# Substitutions in an antibody Fv against a Streptomyces SH3 domain-containing protein

The starting design is an antibody Fv modelled against an SH3 domain-containing protein from Streptomyces, possibly just one domain of it. Every structure and binding outcome described here is computed, not measured.

Target: MTQTAAVSAATLTLAGAAFVLAPSASAVGTSACNSGQSFIHSPFPGHLNTGPVNLRTSPSTGSSSKGLLAKGTSLNLYCWKVDRKGDWDYAKATSGAHKNTYGWVYDKYVDWK

Starting design: VH: EVQLVESGGGLVQPGGSLRLSCAASEFTISDYFMSWVRQAPGKGLEWVSVIFESGITYYADSVKGRFTISRDSSKNTLYLQMNSLRAEDTAVYYCARLEKSVGFDYWGQGTLVTVSS VL: DIQMTQPPSPLFASVGDRVTITCRASQSISIVLAWYQQKPGKAPKLLIYKADTLQSGVPSRFSGSGSETEFTLTISSLQPDDFATYYCQQNFNLPLTFGQGTKVEIK

Heavy and light chain residues carry the prefixes H: and L:, target residues carry none, and numbering is sequential along each chain.

CDR-H2 lies against Phe39, Phe44, Pro45, Trp112 and Lys113. From CDR-H3, H:Lys100 reaches Trp80, Trp112 and a cluster of aspartates. The light chain covers Val82 to Asp87 and the loop from Asn34 to Phe39. Each trial modifies the best design so far, called the template, and is compared with it.

## Trial 1: L:Asp52 to Pro

L:Asp52, in CDR-L2, forms a salt bridge with Arg84. Proline is predicted to diminish binding. It still touches Arg84, but the loss of a polar partner for the arginine probably costs it.

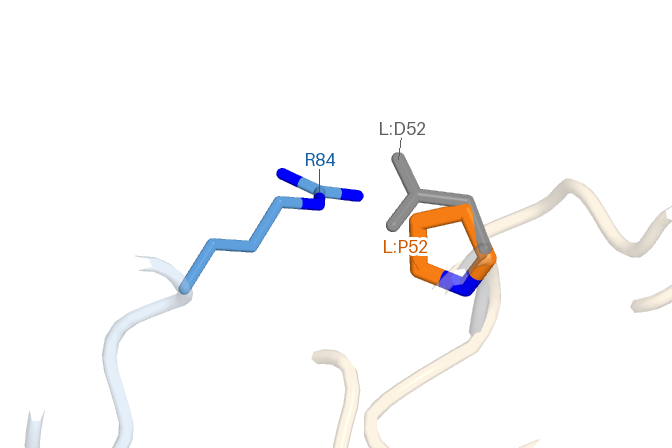
L:Asp52 to Pro beside Arg84, with the old side chain gray, the new one orange and the target blue. Each close-up shows one of several predicted models, with close polar atoms joined by dashes; the text goes by what most predictions agree on, which may be fewer bonds.

## Trial 2: H:Glu53 to Lys

H:Glu53, in CDR-H2, hydrogen bonds to the Trp112 backbone and rests against Trp112 and Lys113. Lysine is predicted to impair binding severely. No reliable pose emerges, so repulsion from Lys113 is only a possible explanation.

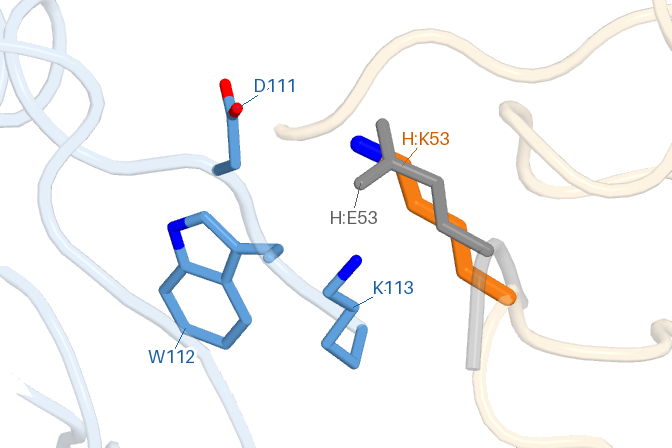
H:Glu53 to Lys, with Asp111, Trp112 and Lys113.

## Trial 3: L:Val32 to Arg

L:Val32, in CDR-L1, makes a hydrophobic contact with Val82. With arginine, predicted binding diminishes sharply, and the complex cannot be placed with confidence. A long, charged side chain may fit poorly against this nonpolar spot.

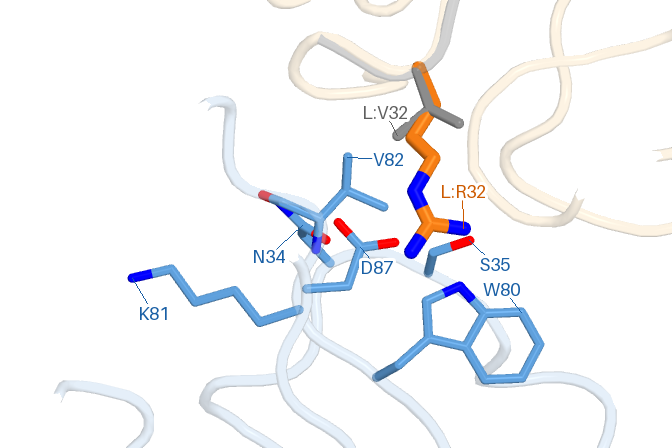
L:Val32 to Arg overlaid on the template's pose, near Asn34, Ser35, Trp80 and Val82.

## Trial 4: L:Asp52 to Ser

Serine replaces the aspartate that pairs with Arg84. Predicted binding is essentially unchanged, and the template stays. The hydroxyl hydrogen bonds to Arg84, which proline could not do, suggesting that a polar partner suffices without a charge.

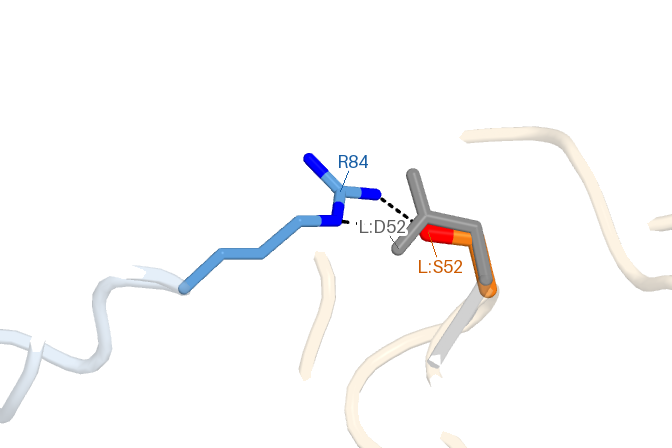
L:Asp52 to Ser beside Arg84.

## Trial 5: H:Phe52 to Tyr

H:Phe52, in CDR-H2, lies against the rings of Phe39 and Phe44. Tyrosine is predicted to improve binding and enters the template. It keeps the Phe44 contact and adds a group capable of hydrogen bonding, though no new contact in this model explains the gain.

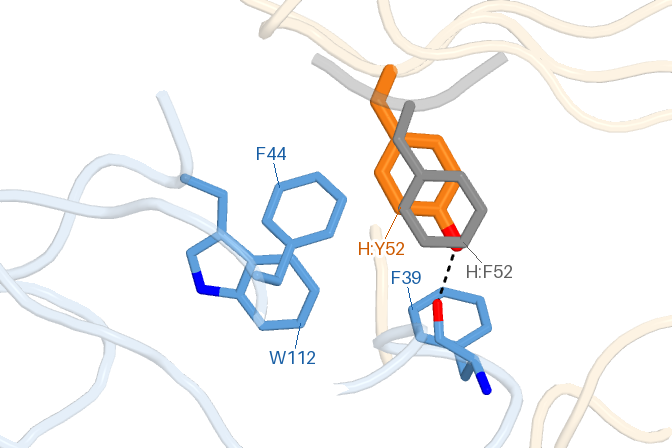
H:Phe52 to Tyr, with Phe39, Phe44 and Trp112.

## Trial 6: H:Ser54 to Phe

In the new template, H:Ser54 of CDR-H2 touches Phe44 and Lys113. Phenylalanine is predicted to impair binding. The ring contacts Pro45 instead, and H:Glu53 loses its hydrogen bond to Trp112, so the added bulk may disturb the loop's fit.

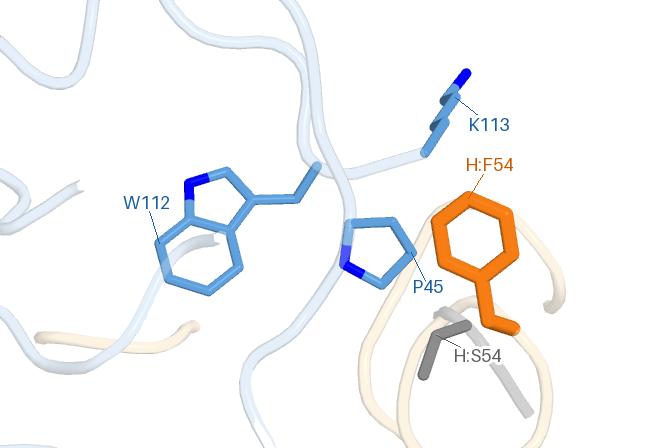
H:Ser54 to Phe, with the template overlaid on the new pose near Pro45, Trp112 and Lys113.

## Trial 7: H:Glu53 to Arg, H:Lys100 to Val and L:Asn91 to Ile

H:Glu53 binds Trp112, H:Lys100 contacts Trp80 and Trp112 while pairing with Asp107, and L:Asn91 of CDR-L3 grazes Ser35. Together, the substitutions are predicted to diminish binding.

H:Arg53 keeps the Trp112 contacts, so a positive charge here need not abolish the pose. H:Val100 retains only Trp80, and L:Ile91 brushes Ser35 and Phe39. The H:Asp31 salt bridge to Lys113 and the L:Asn93 hydrogen bond to Ser38 also disappear. Lost charge pairing is a plausible cause, but no single substitution can be blamed.

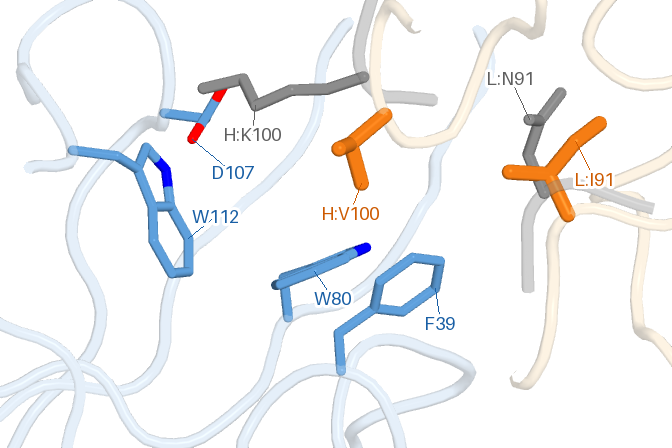
H:Lys100 to Val and L:Asn91 to Ile, with Phe39, Trp80, Asp107 and Trp112.

## Trial 8: H:Ser54 to Asp

The serine beside Phe44 and Lys113 now becomes acidic. Aspartate is predicted to boost binding and is carried forward. It hydrogen bonds to His41 and contacts Phe44 and Pro45. H:Tyr52 gains Ile40 and His41, and H:Phe33 gains Phe44, although H:Ile56, H:Ser101 and L:Ser30 give up some packing. The His41 bond plausibly seats the heavy chain better on this stretch.

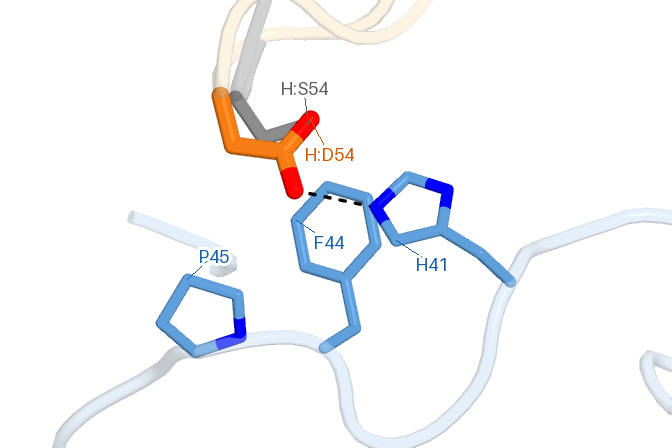
H:Ser54 to Asp, with the previous template overlaid on the new pose near His41, Phe44 and Pro45.

## Trial 9: H:Asp54 to Leu

Leucine, similar in shape but nonpolar, replaces the aspartate bonded to His41. The substitution is predicted to impair binding greatly. H:Leu54 finds no lasting contact and the pose shifts. H:Tyr52 loses Ile40 and its hydrogen bond to the Phe39 backbone, while H:Phe33 loses Phe39. New packing elsewhere apparently cannot replace the polar anchor.

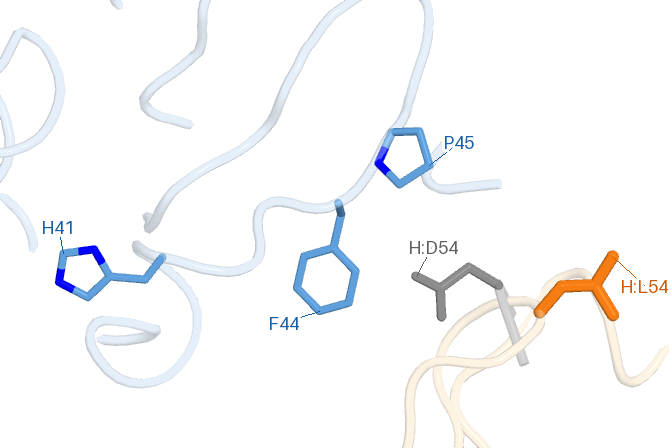
H:Asp54 to Leu, with His41, Phe44 and Pro45.

## Trial 10: L:Asn93 to Thr

L:Asn93, in CDR-L3, rests against Ser38. Threonine leaves predicted binding about level and is not adopted. It keeps the contact and adds a hydrogen bond to the Ser38 backbone, so either small polar residue seems to serve.

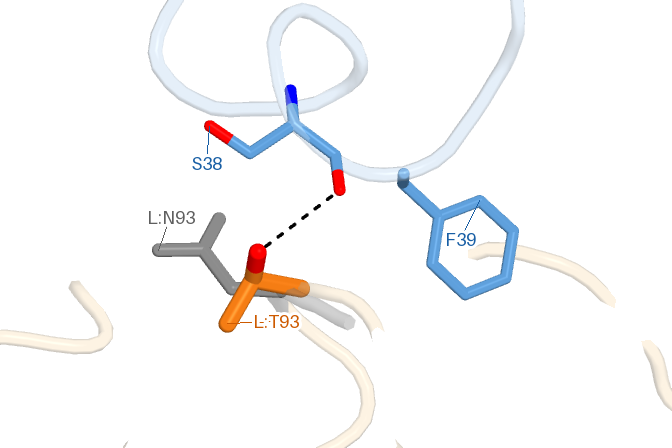
L:Asn93 to Thr, with Ser38 and Phe39.

## Trial 11: H:Lys100 to Gln, L:Val32 to Glu and L:Asn91 to Gly

In this template, H:Lys100 lies against Phe39, Trp80 and Trp112 and forms salt bridges with Asp87, Asp89 and Asp107. L:Val32 touches Val82, and L:Asn91 touches Phe39. The combination is predicted to diminish binding drastically, leaving no dependable pose. Neutralizing the lysine, placing a charge by Val82 and removing a side chain by Phe39 could each contribute.

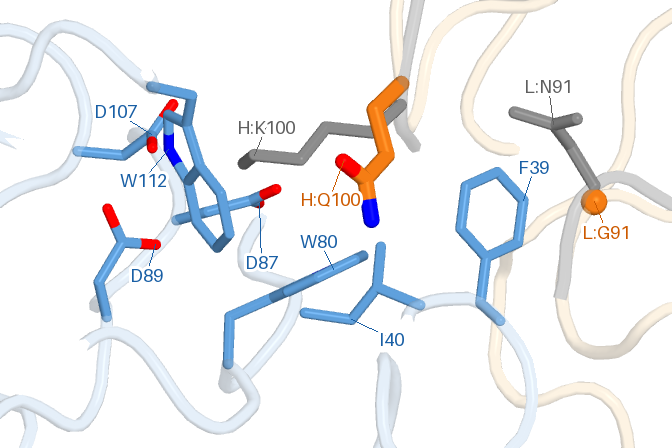
H:Lys100 to Gln and L:Asn91 to Gly overlaid on the template's pose, near Phe39, Trp80, Asp87, Asp89, Asp107 and Trp112.

## Trial 12: H:Lys100 to Met

Here the lysine among the aromatic rings and aspartates changes alone. Methionine is predicted to impair binding heavily, and again no pose is trustworthy. It resembles lysine's hydrocarbon stem but lacks the charged tip, which points to the salt bridges as the important feature.

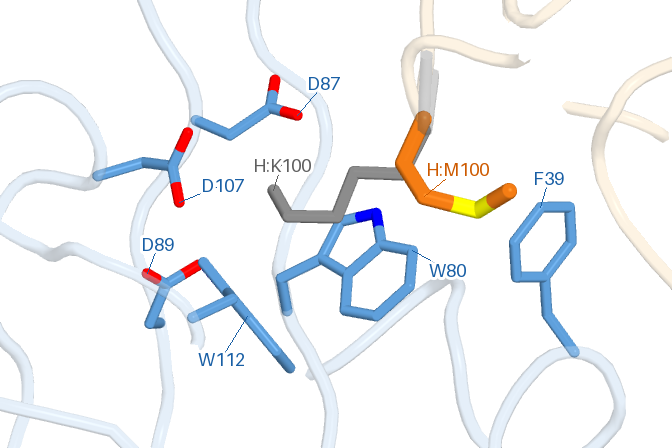
H:Lys100 to Met overlaid on the template's pose, near Phe39, Trp80, Asp87, Asp89, Asp107 and Trp112.

## Trial 13: H:Phe33 to Ser

H:Phe33, in CDR-H1, sits against Phe39 and Phe44. Predicted binding diminishes steeply with serine. The small polar residue makes no persistent contact, probably leaving those rings without a hydrophobic partner.

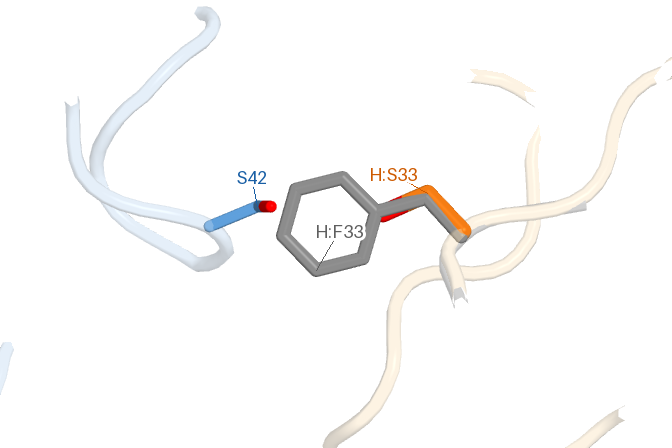
H:Phe33 to Ser, with the template overlaid on the new pose near Ser42.

## Trial 14: L:Phe92 to Trp

L:Phe92, in CDR-L3, covers Asn34 and Ser35. Tryptophan is predicted to impair binding. It keeps Ser35 but loses Asn34, even as H:Phe33 picks up Ile40 and H:Ser101 picks up Val82. The larger ring may match this loop less well.

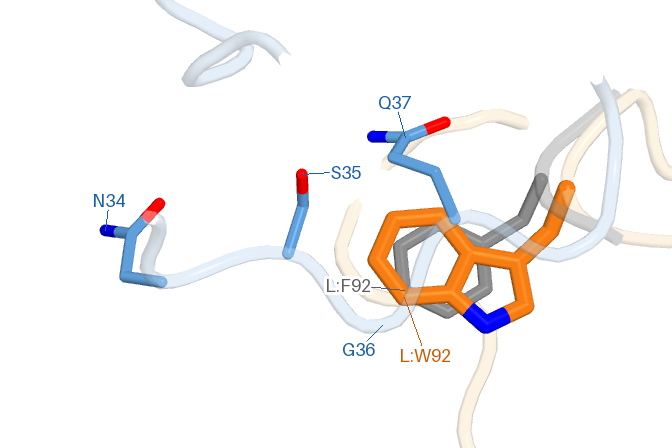
L:Phe92 to Trp, with Asn34, Ser35, Gly36 and Gln37.

## Trial 15: H:Asp54 to Val

A short, branched side chain replaces the aspartate that contacts His41, Phe44 and Pro45. Valine is predicted to diminish binding by a wide margin. It still touches Phe44 and Pro45, but the His41 bond is gone, and H:Phe33 and H:Tyr52 lose contacts as they did with leucine. Packing alone appears insufficient here.

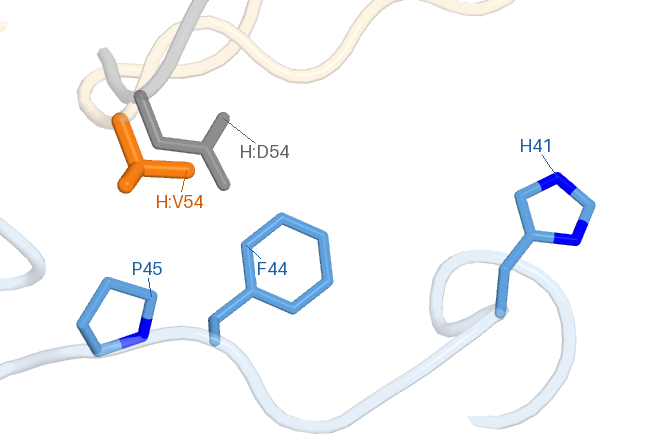
H:Asp54 to Val, with His41, Phe44 and Pro45.

## Trial 16: L:Ile31 to Leu

L:Ile31, in CDR-L1, lies against Val82 and Arg84. Leucine makes little difference to predicted binding, so isoleucine stays. Both contacts persist, and H:Tyr58 gains a hydrogen bond to His41. The site seems to accept either aliphatic shape.

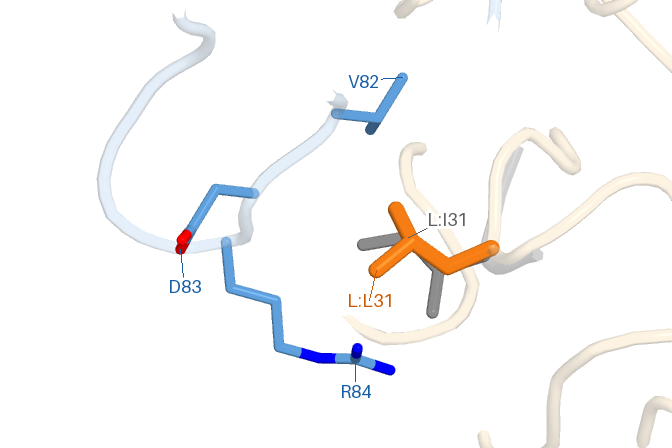
L:Ile31 to Leu, with Val82, Asp83 and Arg84.

## Trial 17: L:Lys50 to Thr

L:Lys50, in CDR-L2, hydrogen bonds to the Asp83 backbone and forms a salt bridge with Asp87. Threonine is predicted to impair binding strongly. It touches only Val82, and L:Ile31 loses Arg84. Lysine's reach and charge both likely matter at this loop.

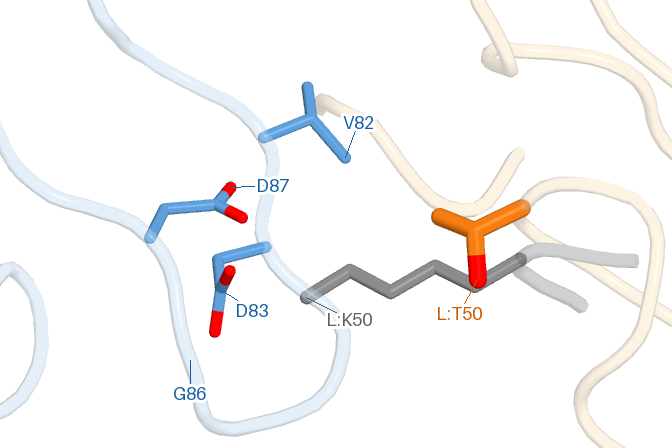
L:Lys50 to Thr, with Val82, Asp83, Gly86 and Asp87.

## Trial 18: H:Glu53 to Thr, H:Ile56 to Met and H:Glu99 to Asp

In CDR-H2, H:Glu53 now touches Trp112 and H:Ile56 touches His41, while H:Glu99 of CDR-H3 has no consistent target contact. This set is predicted to boost binding and becomes the template.

H:Thr53 hydrogen bonds to the Trp112 backbone and contacts Lys113, H:Met56 stays on His41, and H:Asp99 still has no stable contact. Elsewhere, H:Asp31 settles against Lys113, H:Phe33 gains Ile40 and H:Tyr58 hydrogen bonds to His41. A closer heavy chain fit may explain the gain, but the credit cannot be divided.

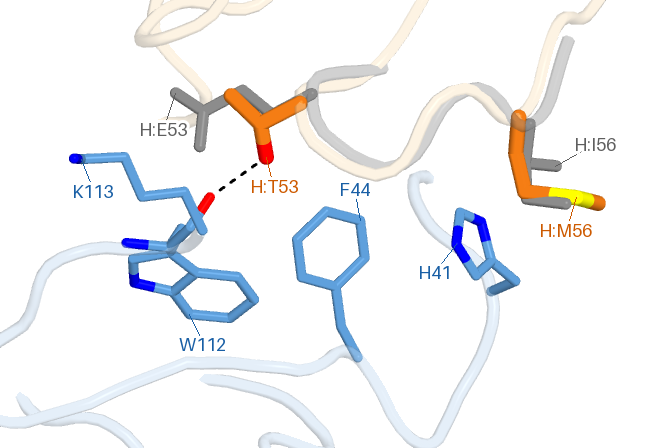
H:Glu53 to Thr and H:Ile56 to Met, with His41, Phe44, Trp112 and Lys113.

## The final design

The best design comes from trial 18. It carries H:Tyr52, H:Thr53, H:Asp54, H:Met56 and H:Asp99 with the original light chain. Its interface is modelled with confidence, and it is predicted to bind far better than the starting design.

Final design: VH: EVQLVESGGGLVQPGGSLRLSCAASEFTISDYFMSWVRQAPGKGLEWVSVIYTDGMTYYADSVKGRFTISRDSSKNTLYLQMNSLRAEDTAVYYCARLDKSVGFDYWGQGTLVTVSS VL: DIQMTQPPSPLFASVGDRVTITCRASQSISIVLAWYQQKPGKAPKLLIYKADTLQSGVPSRFSGSGSETEFTLTISSLQPDDFATYYCQQNFNLPLTFGQGTKVEIK

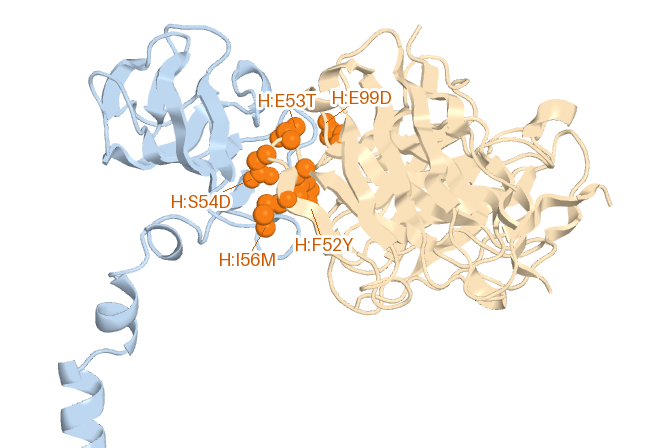
The final complex, with the target pale blue, the binder pale orange and the substituted side chains as orange spheres.

## What this target wants

The predictions favor lysines facing the acidic patch: H:Lys100 passing Trp80 and Trp112 to meet Asp87, Asp89 and Asp107, and L:Lys50 engaging Asp87 and the Asp83 backbone. Along Phe39 to Pro45, they favor aromatic rings at H:33 and H:52, preferably tyrosine at the latter, and an aspartate at H:54 bonded to His41. H:Thr53, H:Met56 and H:Asp99 are supported only as a set.

On the light chain, the models favor valine at L:32 against Val82, phenylalanine at L:92 over Asn34 and Ser35, and aspartate or serine at L:52 beside Arg84. L:31 tolerates isoleucine or leucine, and L:93 asparagine or threonine.

The predictions disfavor neutralizing either lysine, shrinking H:Phe33, enlarging L:Phe92, and placing hydrophobic side chains at H:54, lysine at H:53, arginine at L:32 or proline at L:52.